Designing a minibinder for a bacterial SnoaL-like protein

The site on this bacterial SnoaL-like domain-containing protein mixes hydrophobic side chains with polar and charged ones. A binder has to cover the oily surface without stripping water from charged groups that it cannot offer a partner.

Target sequence: MQKNDNATQVINQMFKAFKTGNTSELLKTISEDSLWIYKGPEELPYTGEYKGKKGVESFITGISAYVEVLDFQIFKIVSDGETVFVSGLEKQRIKSNDKILEQKWVQIYTVKDGLITSMEEFADTAYALELFQSKAQHS

Starting minibinder, 64 residues: LTEEEKERAKEYDKEFDEKFVKNPEERKKDGGKSLPERFKKFLKEKGYSEEEVSELIFYLAVNN

The two are predicted to dock like this:
């Protein structure tokens, strides 16, 4: 595992709160002026910018309206100063058509003064969009 | 959340999925982009407070 530093510790704290469903502890790691961005086409329902603690909460809770989360894995966390890179895997059932989306993702975080001030997420959004726009499974 | 509340959350999630997410006519009302807000309203109509709704949805988003 990479060296622990202040930025990595904040990211680990955030993910621990996320995995245990602890909303208040998760939001304590987020700055009031944070900006979270999911990069992708507008046709993907969760593409966009999410500002502040309220935005982060909306990003996370908005996902459950579209998918059922089947698996979520973190592979690596690597930091360089205030910047933290995270790679992982997600597996989701798309509620509208029951297609299964499994893909790797990368998140880039900025941490300042012990708080997350930004996140950008990158994934194969062309593949994700193709599955979201597919007709129901088994027909 | 208690174990009873977790089980009920899963039941409501399935109900929302069947009534709204899988129903094209319900999605066409606004192109489906309001589904997160509609999910919150759906749970509030079941009697949950704003804080309880947030906790339930976080539970559903992170637990398998």
């Amino acid at each position: 595992m990479q060296k622990n530093d202040n930025a990595t510790q904040v990211i680990n704290q955030m993910f621990k709160a996320f995995k245990t469903g602890n909303t208040s502890e998760l939001l304590k790691t987020i700055s009031e002026d944070s900006l979270w961005i999911y990069k992708g086409p507008e046709e993907l329902p969760y593409t966009g910018e999410y500002k502040g603690k309220k935005g982060v909460e909306s990003f996370i809770t908005g996902i459950s309206a579209y998918v059922e989360v089947l698996d979520f894995q973190i592979f690596k966390i690597v930091s360089d100063g205030e910047t933290v890179f995270v790679s992982g895997l997600e597996k989701q059932r798309i509620k509208s058509n029951d297609k299964i989306l499994e893909q790797k993702w990368v998140q880039i975080y900025t941490v300042k003064d012990g708080l997350i001030t930004s996140m950008e997420e990158f994934a194969d959004t062309a593949y994700a969009l193709e599955l979201f726009q597919s007709k129901a499974q088994h027909s | 959340l208690t174990e009873e509340e977790k089980e009920r959350a899963k039941e409501y999630d399935k109900e929302f999925d069947e009534k709204f997410v899988k129903n094209p006519e319900e999605r066409k009302k606004d192109g489906g982009k309001s589904l997160p807000e509609r999910f919150k309203k759906f749970l509030k109509e079941k009697g949950y407070s704003e804080e309880e709704v947030s906790e339930l949805i976080f539970y559903l988003a992170v637990n398998n």

All structures and outcomes were computed rather than measured, by comparing how well predicted interfaces were rated. Each variant was made by mutating the best binder so far, called the template.

The first mutation, K40S, shortened a helix 3 lysine that only grazed target T61. The variant was a poorer predicted binder and could not be placed reliably on the target. So light a contact did not explain the loss.

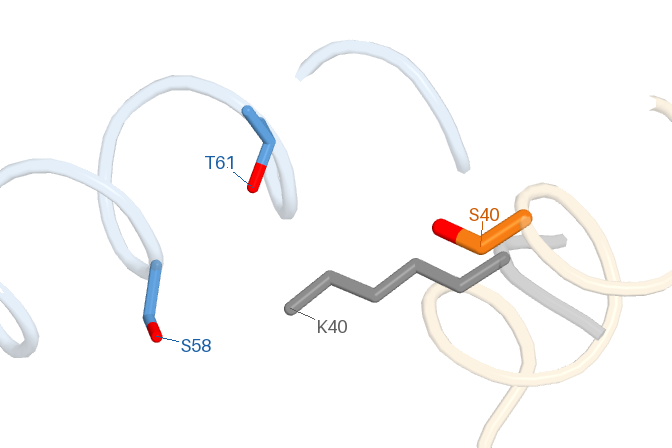
K40S near target S58 and T61, with the old side chain gray, the new one orange and target residues blue. Only one of the repeated predictions is pictured each time, with dashes for its possible hydrogen bonds; the discussion ignores those that don't recur across predictions.

L35F replaced a helix 3 leucine lying against target Y66. Predicted binding was about the same, and the template was kept. The phenylalanine merely brushed target A65, and gains elsewhere, including hydrogen bonds from binder K33, may have offset the lost packing.

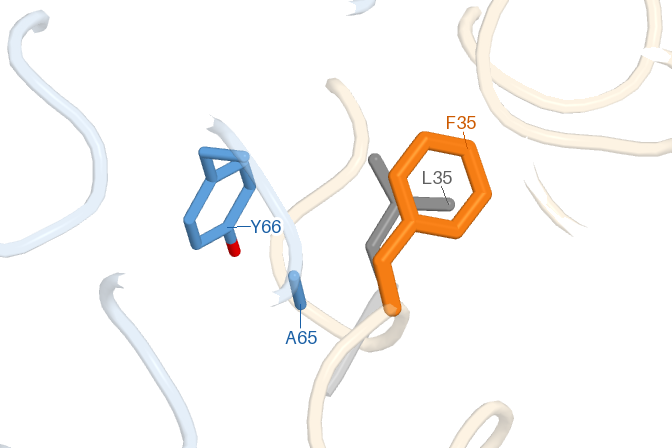
L35F beside target A65 and Y66.

In helix 4, S54F enlarged a serine that scarcely reached target T23 and E57. This variant was expected to be a much stronger binder and became the template. The ring packed against both residues and target I60, while binder F58 gained contact with target A17 and F18. The larger side chain probably filled space that serine had left open.

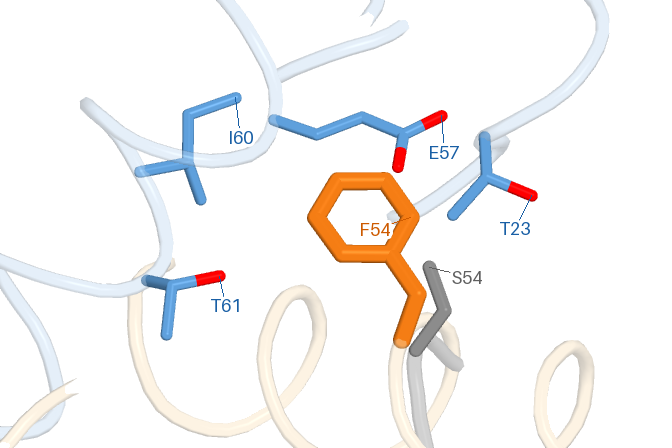
S54F among target T23, E57, I60 and T61.

V62Q put an amide in place of a loop valine resting on target F18. The result was a far poorer predicted binder, with no dependable placement. This template may have relied on the valine's packing to hold the end of the chain.

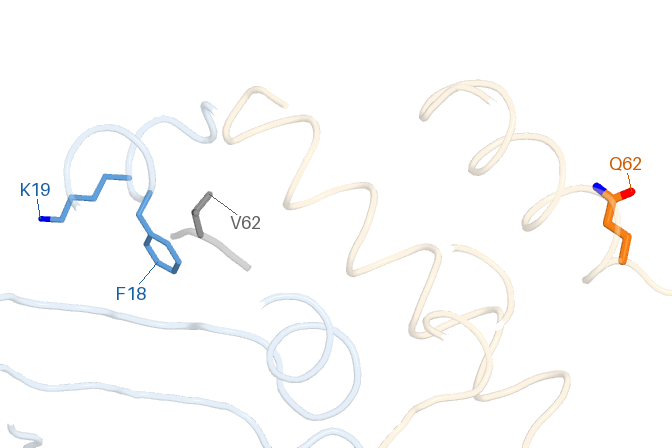
V62Q, overlaid on the template's pose, near target F18 and K19.

D17E and F58M came together. The helix 1 aspartate had formed a salt bridge with target R93 and touched target K95, and the helix 4 phenylalanine had covered a patch around target F18, T23 and L26. The pair gave a better predicted binder and was carried forward. Glutamate kept the aspartate's partners, methionine covered a narrower part of the patch, and binder A61 now met target F18 and I63. The flexible methionine may have let helix 4 settle, but neither mutation was tested alone.

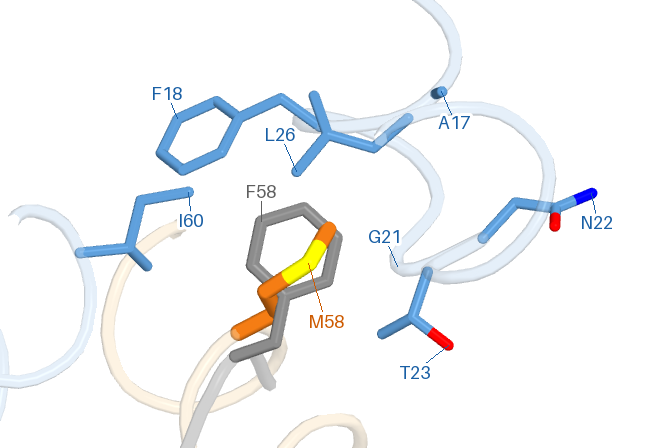
F58M against target F18, G21, T23 and L26.

F39L exchanged a helix 3 ring that lay on target S64 and A65. Expected binding was essentially unchanged, so the template stayed. Leucine touched the same residues, suggesting that this contact did not require an aromatic ring.

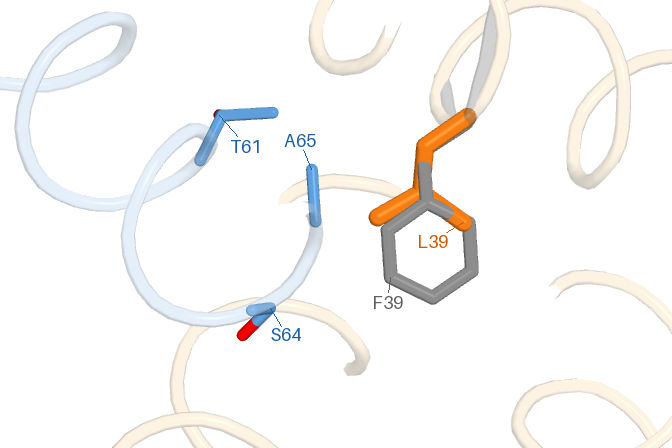
F39L next to target T61, S64 and A65.

F16Y added a hydroxyl to a helix 1 ring touching target A65, and R27Y replaced a helix 2 arginine at the edge of target S96. Together they made a far poorer predicted binder, whose position was uncertain. Burying the hydroxyl or losing the charge could have been responsible.

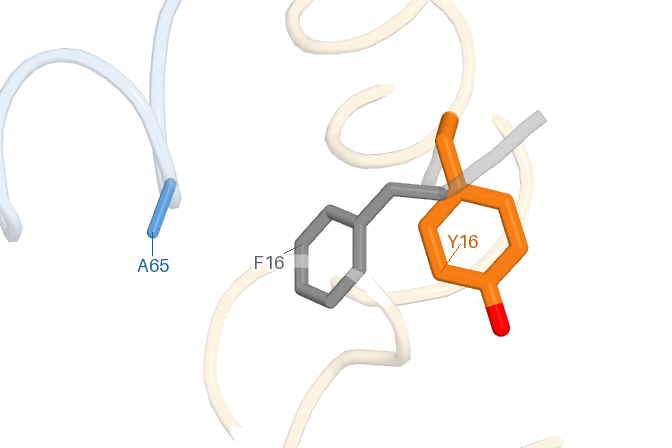
F16Y, superimposed on the template's pose, near target A65.

E37S in helix 3 and L60P in helix 4 changed residues in faint contact with target S58 and S64, respectively. The variant was expected to be a much weaker binder. Neither new residue held a consistent contact, and binder F16, P36 and F39 each lost packing. Proline lacks the backbone NH that a helix uses for hydrogen bonding and may have distorted helix 4, although its effect was not isolated.

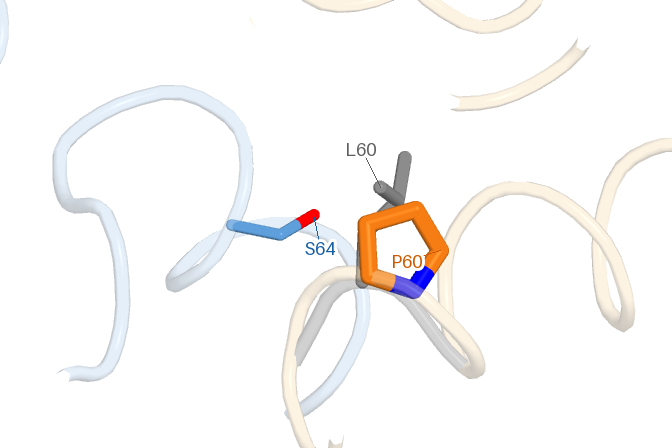
L60P beside target S64.

F54H altered the ring that lay across target T23, L26, E57 and I60. This was a far poorer predicted binder. Histidine made hydrogen bonds to target T23 and E57 but lost target L26 and I60. The polar bonds apparently could not repay the loss of hydrophobic burial.

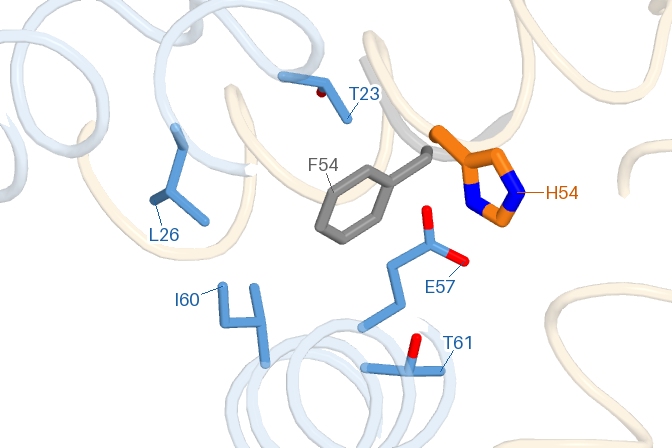
F54H among target T23, L26, E57 and I60.

L35Y and V62P replaced the leucine on target Y66 and the valine on target F18 and K19. A weaker binder was expected from this pair. Both new residues kept those partners, and binder K33 reached target P45 while binder E50 paired with target K54. However, binder F16 and F39 lost touch with target A65, which may have outweighed the gains.

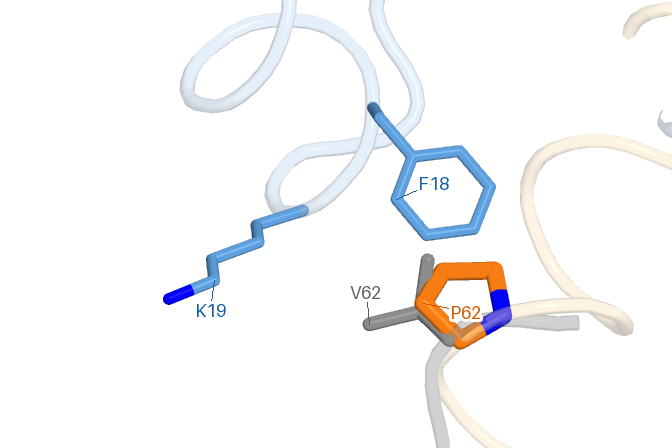
V62P beside target F18 and K19.

V21A trimmed a helix 1 valine on target K95 and S96, while A61F enlarged a helix 4 alanine on target F18 and I63. The combination was a poorer predicted binder. The new alanine lost target S96. The phenylalanine added target I60 and V69, but backbone hydrogen bonds from binder positions 57 and 61 to target S64 disappeared. The ring may have wedged helix 4 away, though either mutation could have contributed.

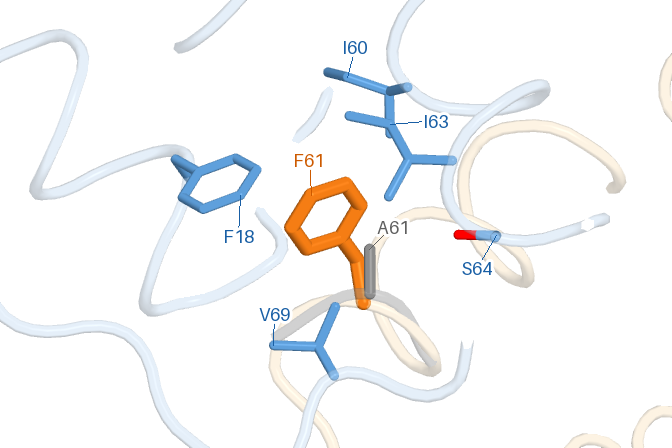
A61F among target F18, I60, I63, S64 and V69.

K40P replaced the helix 3 lysine, which in this template packed against target T61. The variant was expected to be a weaker binder. Proline kept that contact, but binder F16 and P36 lost target A65, and binder I57 lost target I60. Serine and proline both favor helices less than lysine does, which might account for both results at this position.

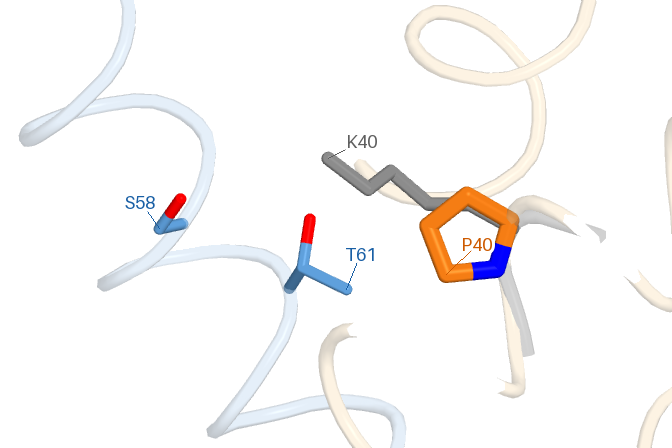
K40P near target S58 and T61.

F16I put a branched aliphatic side chain in place of the ring on target A65. It produced a far poorer predicted binder with no trustworthy bound arrangement. Other variants had lost that contact at little cost, so the ring may instead have supported the binder's own fold.

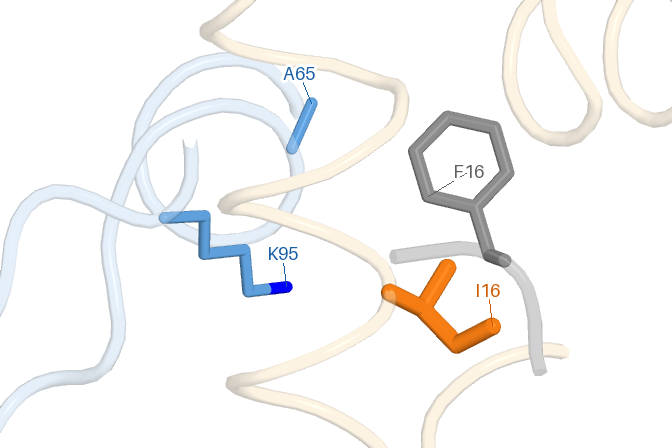
F16I, overlaid on the template's pose, near target A65 and K95.

V62Q was tried again, now with the valine touching target F18 and K19. This time the variant was a better predicted binder and became the template. Glutamine kept both contacts and added a hydrogen bond to the backbone of target F18. Binder K33 and E50 gained the same contacts as in the poorer L35Y/V62P variant, so the hydrogen bond seemed the likelier benefit. The two V62Q variants differed only by D17E and F58M, which may have positioned the loop to use the amide.

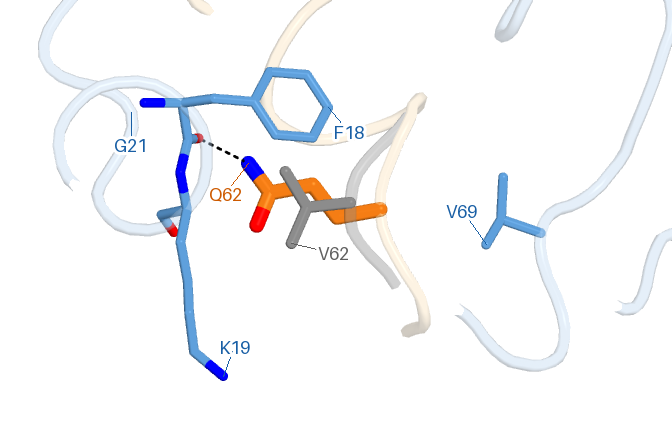
V62Q with target F18, K19, G21 and V69.

K22F removed a helix 1 lysine that formed a salt bridge with target D98 and a hydrogen bond to the backbone of target K95, close to the like charge of target R93. The variant was expected to be a much weaker binder, and its placement was unresolved. A phenyl ring can make neither bond, which was the likely cause.

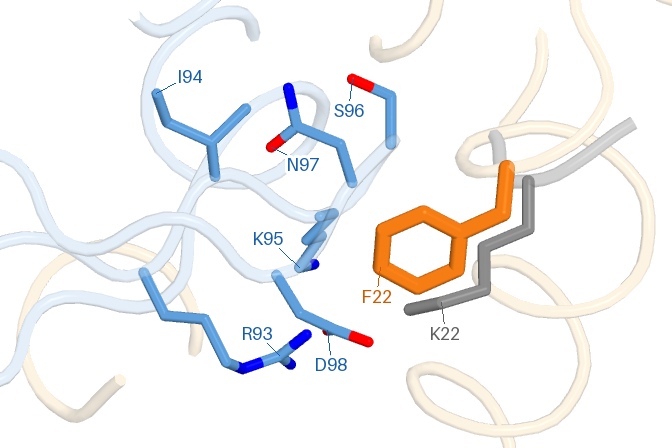
K22F, superimposed on the template's pose, near target R93, K95 and D98.

E17Q neutralized the glutamate that paired with target R93, leaned on target K95 and sat near target D98. A far poorer predicted binder resulted. Glutamine still hydrogen-bonded to target R93, but binder K22 and K33 lost their hydrogen bonds to the target backbone. Since the size hardly changed, the negative charge was probably what mattered.

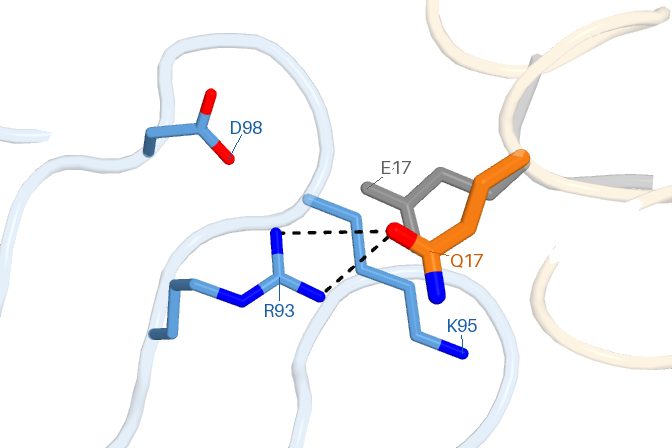
E17Q beside target R93, K95 and D98.

K22Y substituted tyrosine for the lysine that linked target K95 and D98. It too was expected to be a much weaker binder, and no reliable complex emerged. A hydroxyl apparently could not stand in for the flexible, charged amine.

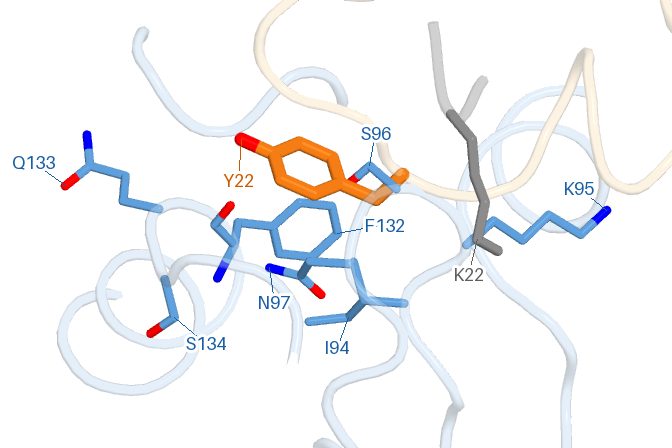
K22Y, overlaid on the template's pose, near target K95, S96, N97 and F132.

The best design carried D17E, S54F, F58M and V62Q. It was a far better predicted binder than the starting design, and its interface was modelled with confidence.

Final sequence: LTEEEKERAKEYDKEFEEKFVKNPEERKKDGGKSLPERFKKFLKEKGYSEEEVFELIMYLAQNN

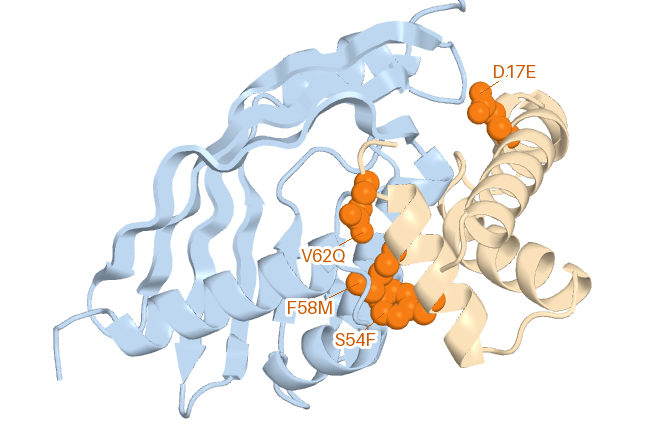
The final complex, with the target pale blue, the binder pale orange and the mutated side chains as orange spheres.

Overall, the predictions favored hydrophobic packing from binder helix 4 combined with charge pairing from helix 1. The clearest gain came from phenylalanine at binder position 54, covering target T23, L26 and I60. Nearby, the favored binder had methionine at 58, a small alanine at 61 and glutamine at 62, although glutamine helped only once D17E and F58M were present. Helix 1 did best with an acid at 17 facing target R93 and lysine at 22 facing target D98. In helix 3, binder positions 35 and 39 accepted either leucine or phenylalanine. The predictions argued against a polar residue at binder position 54, neutralizing 17 or 22, replacing F16, and introducing proline into the helices.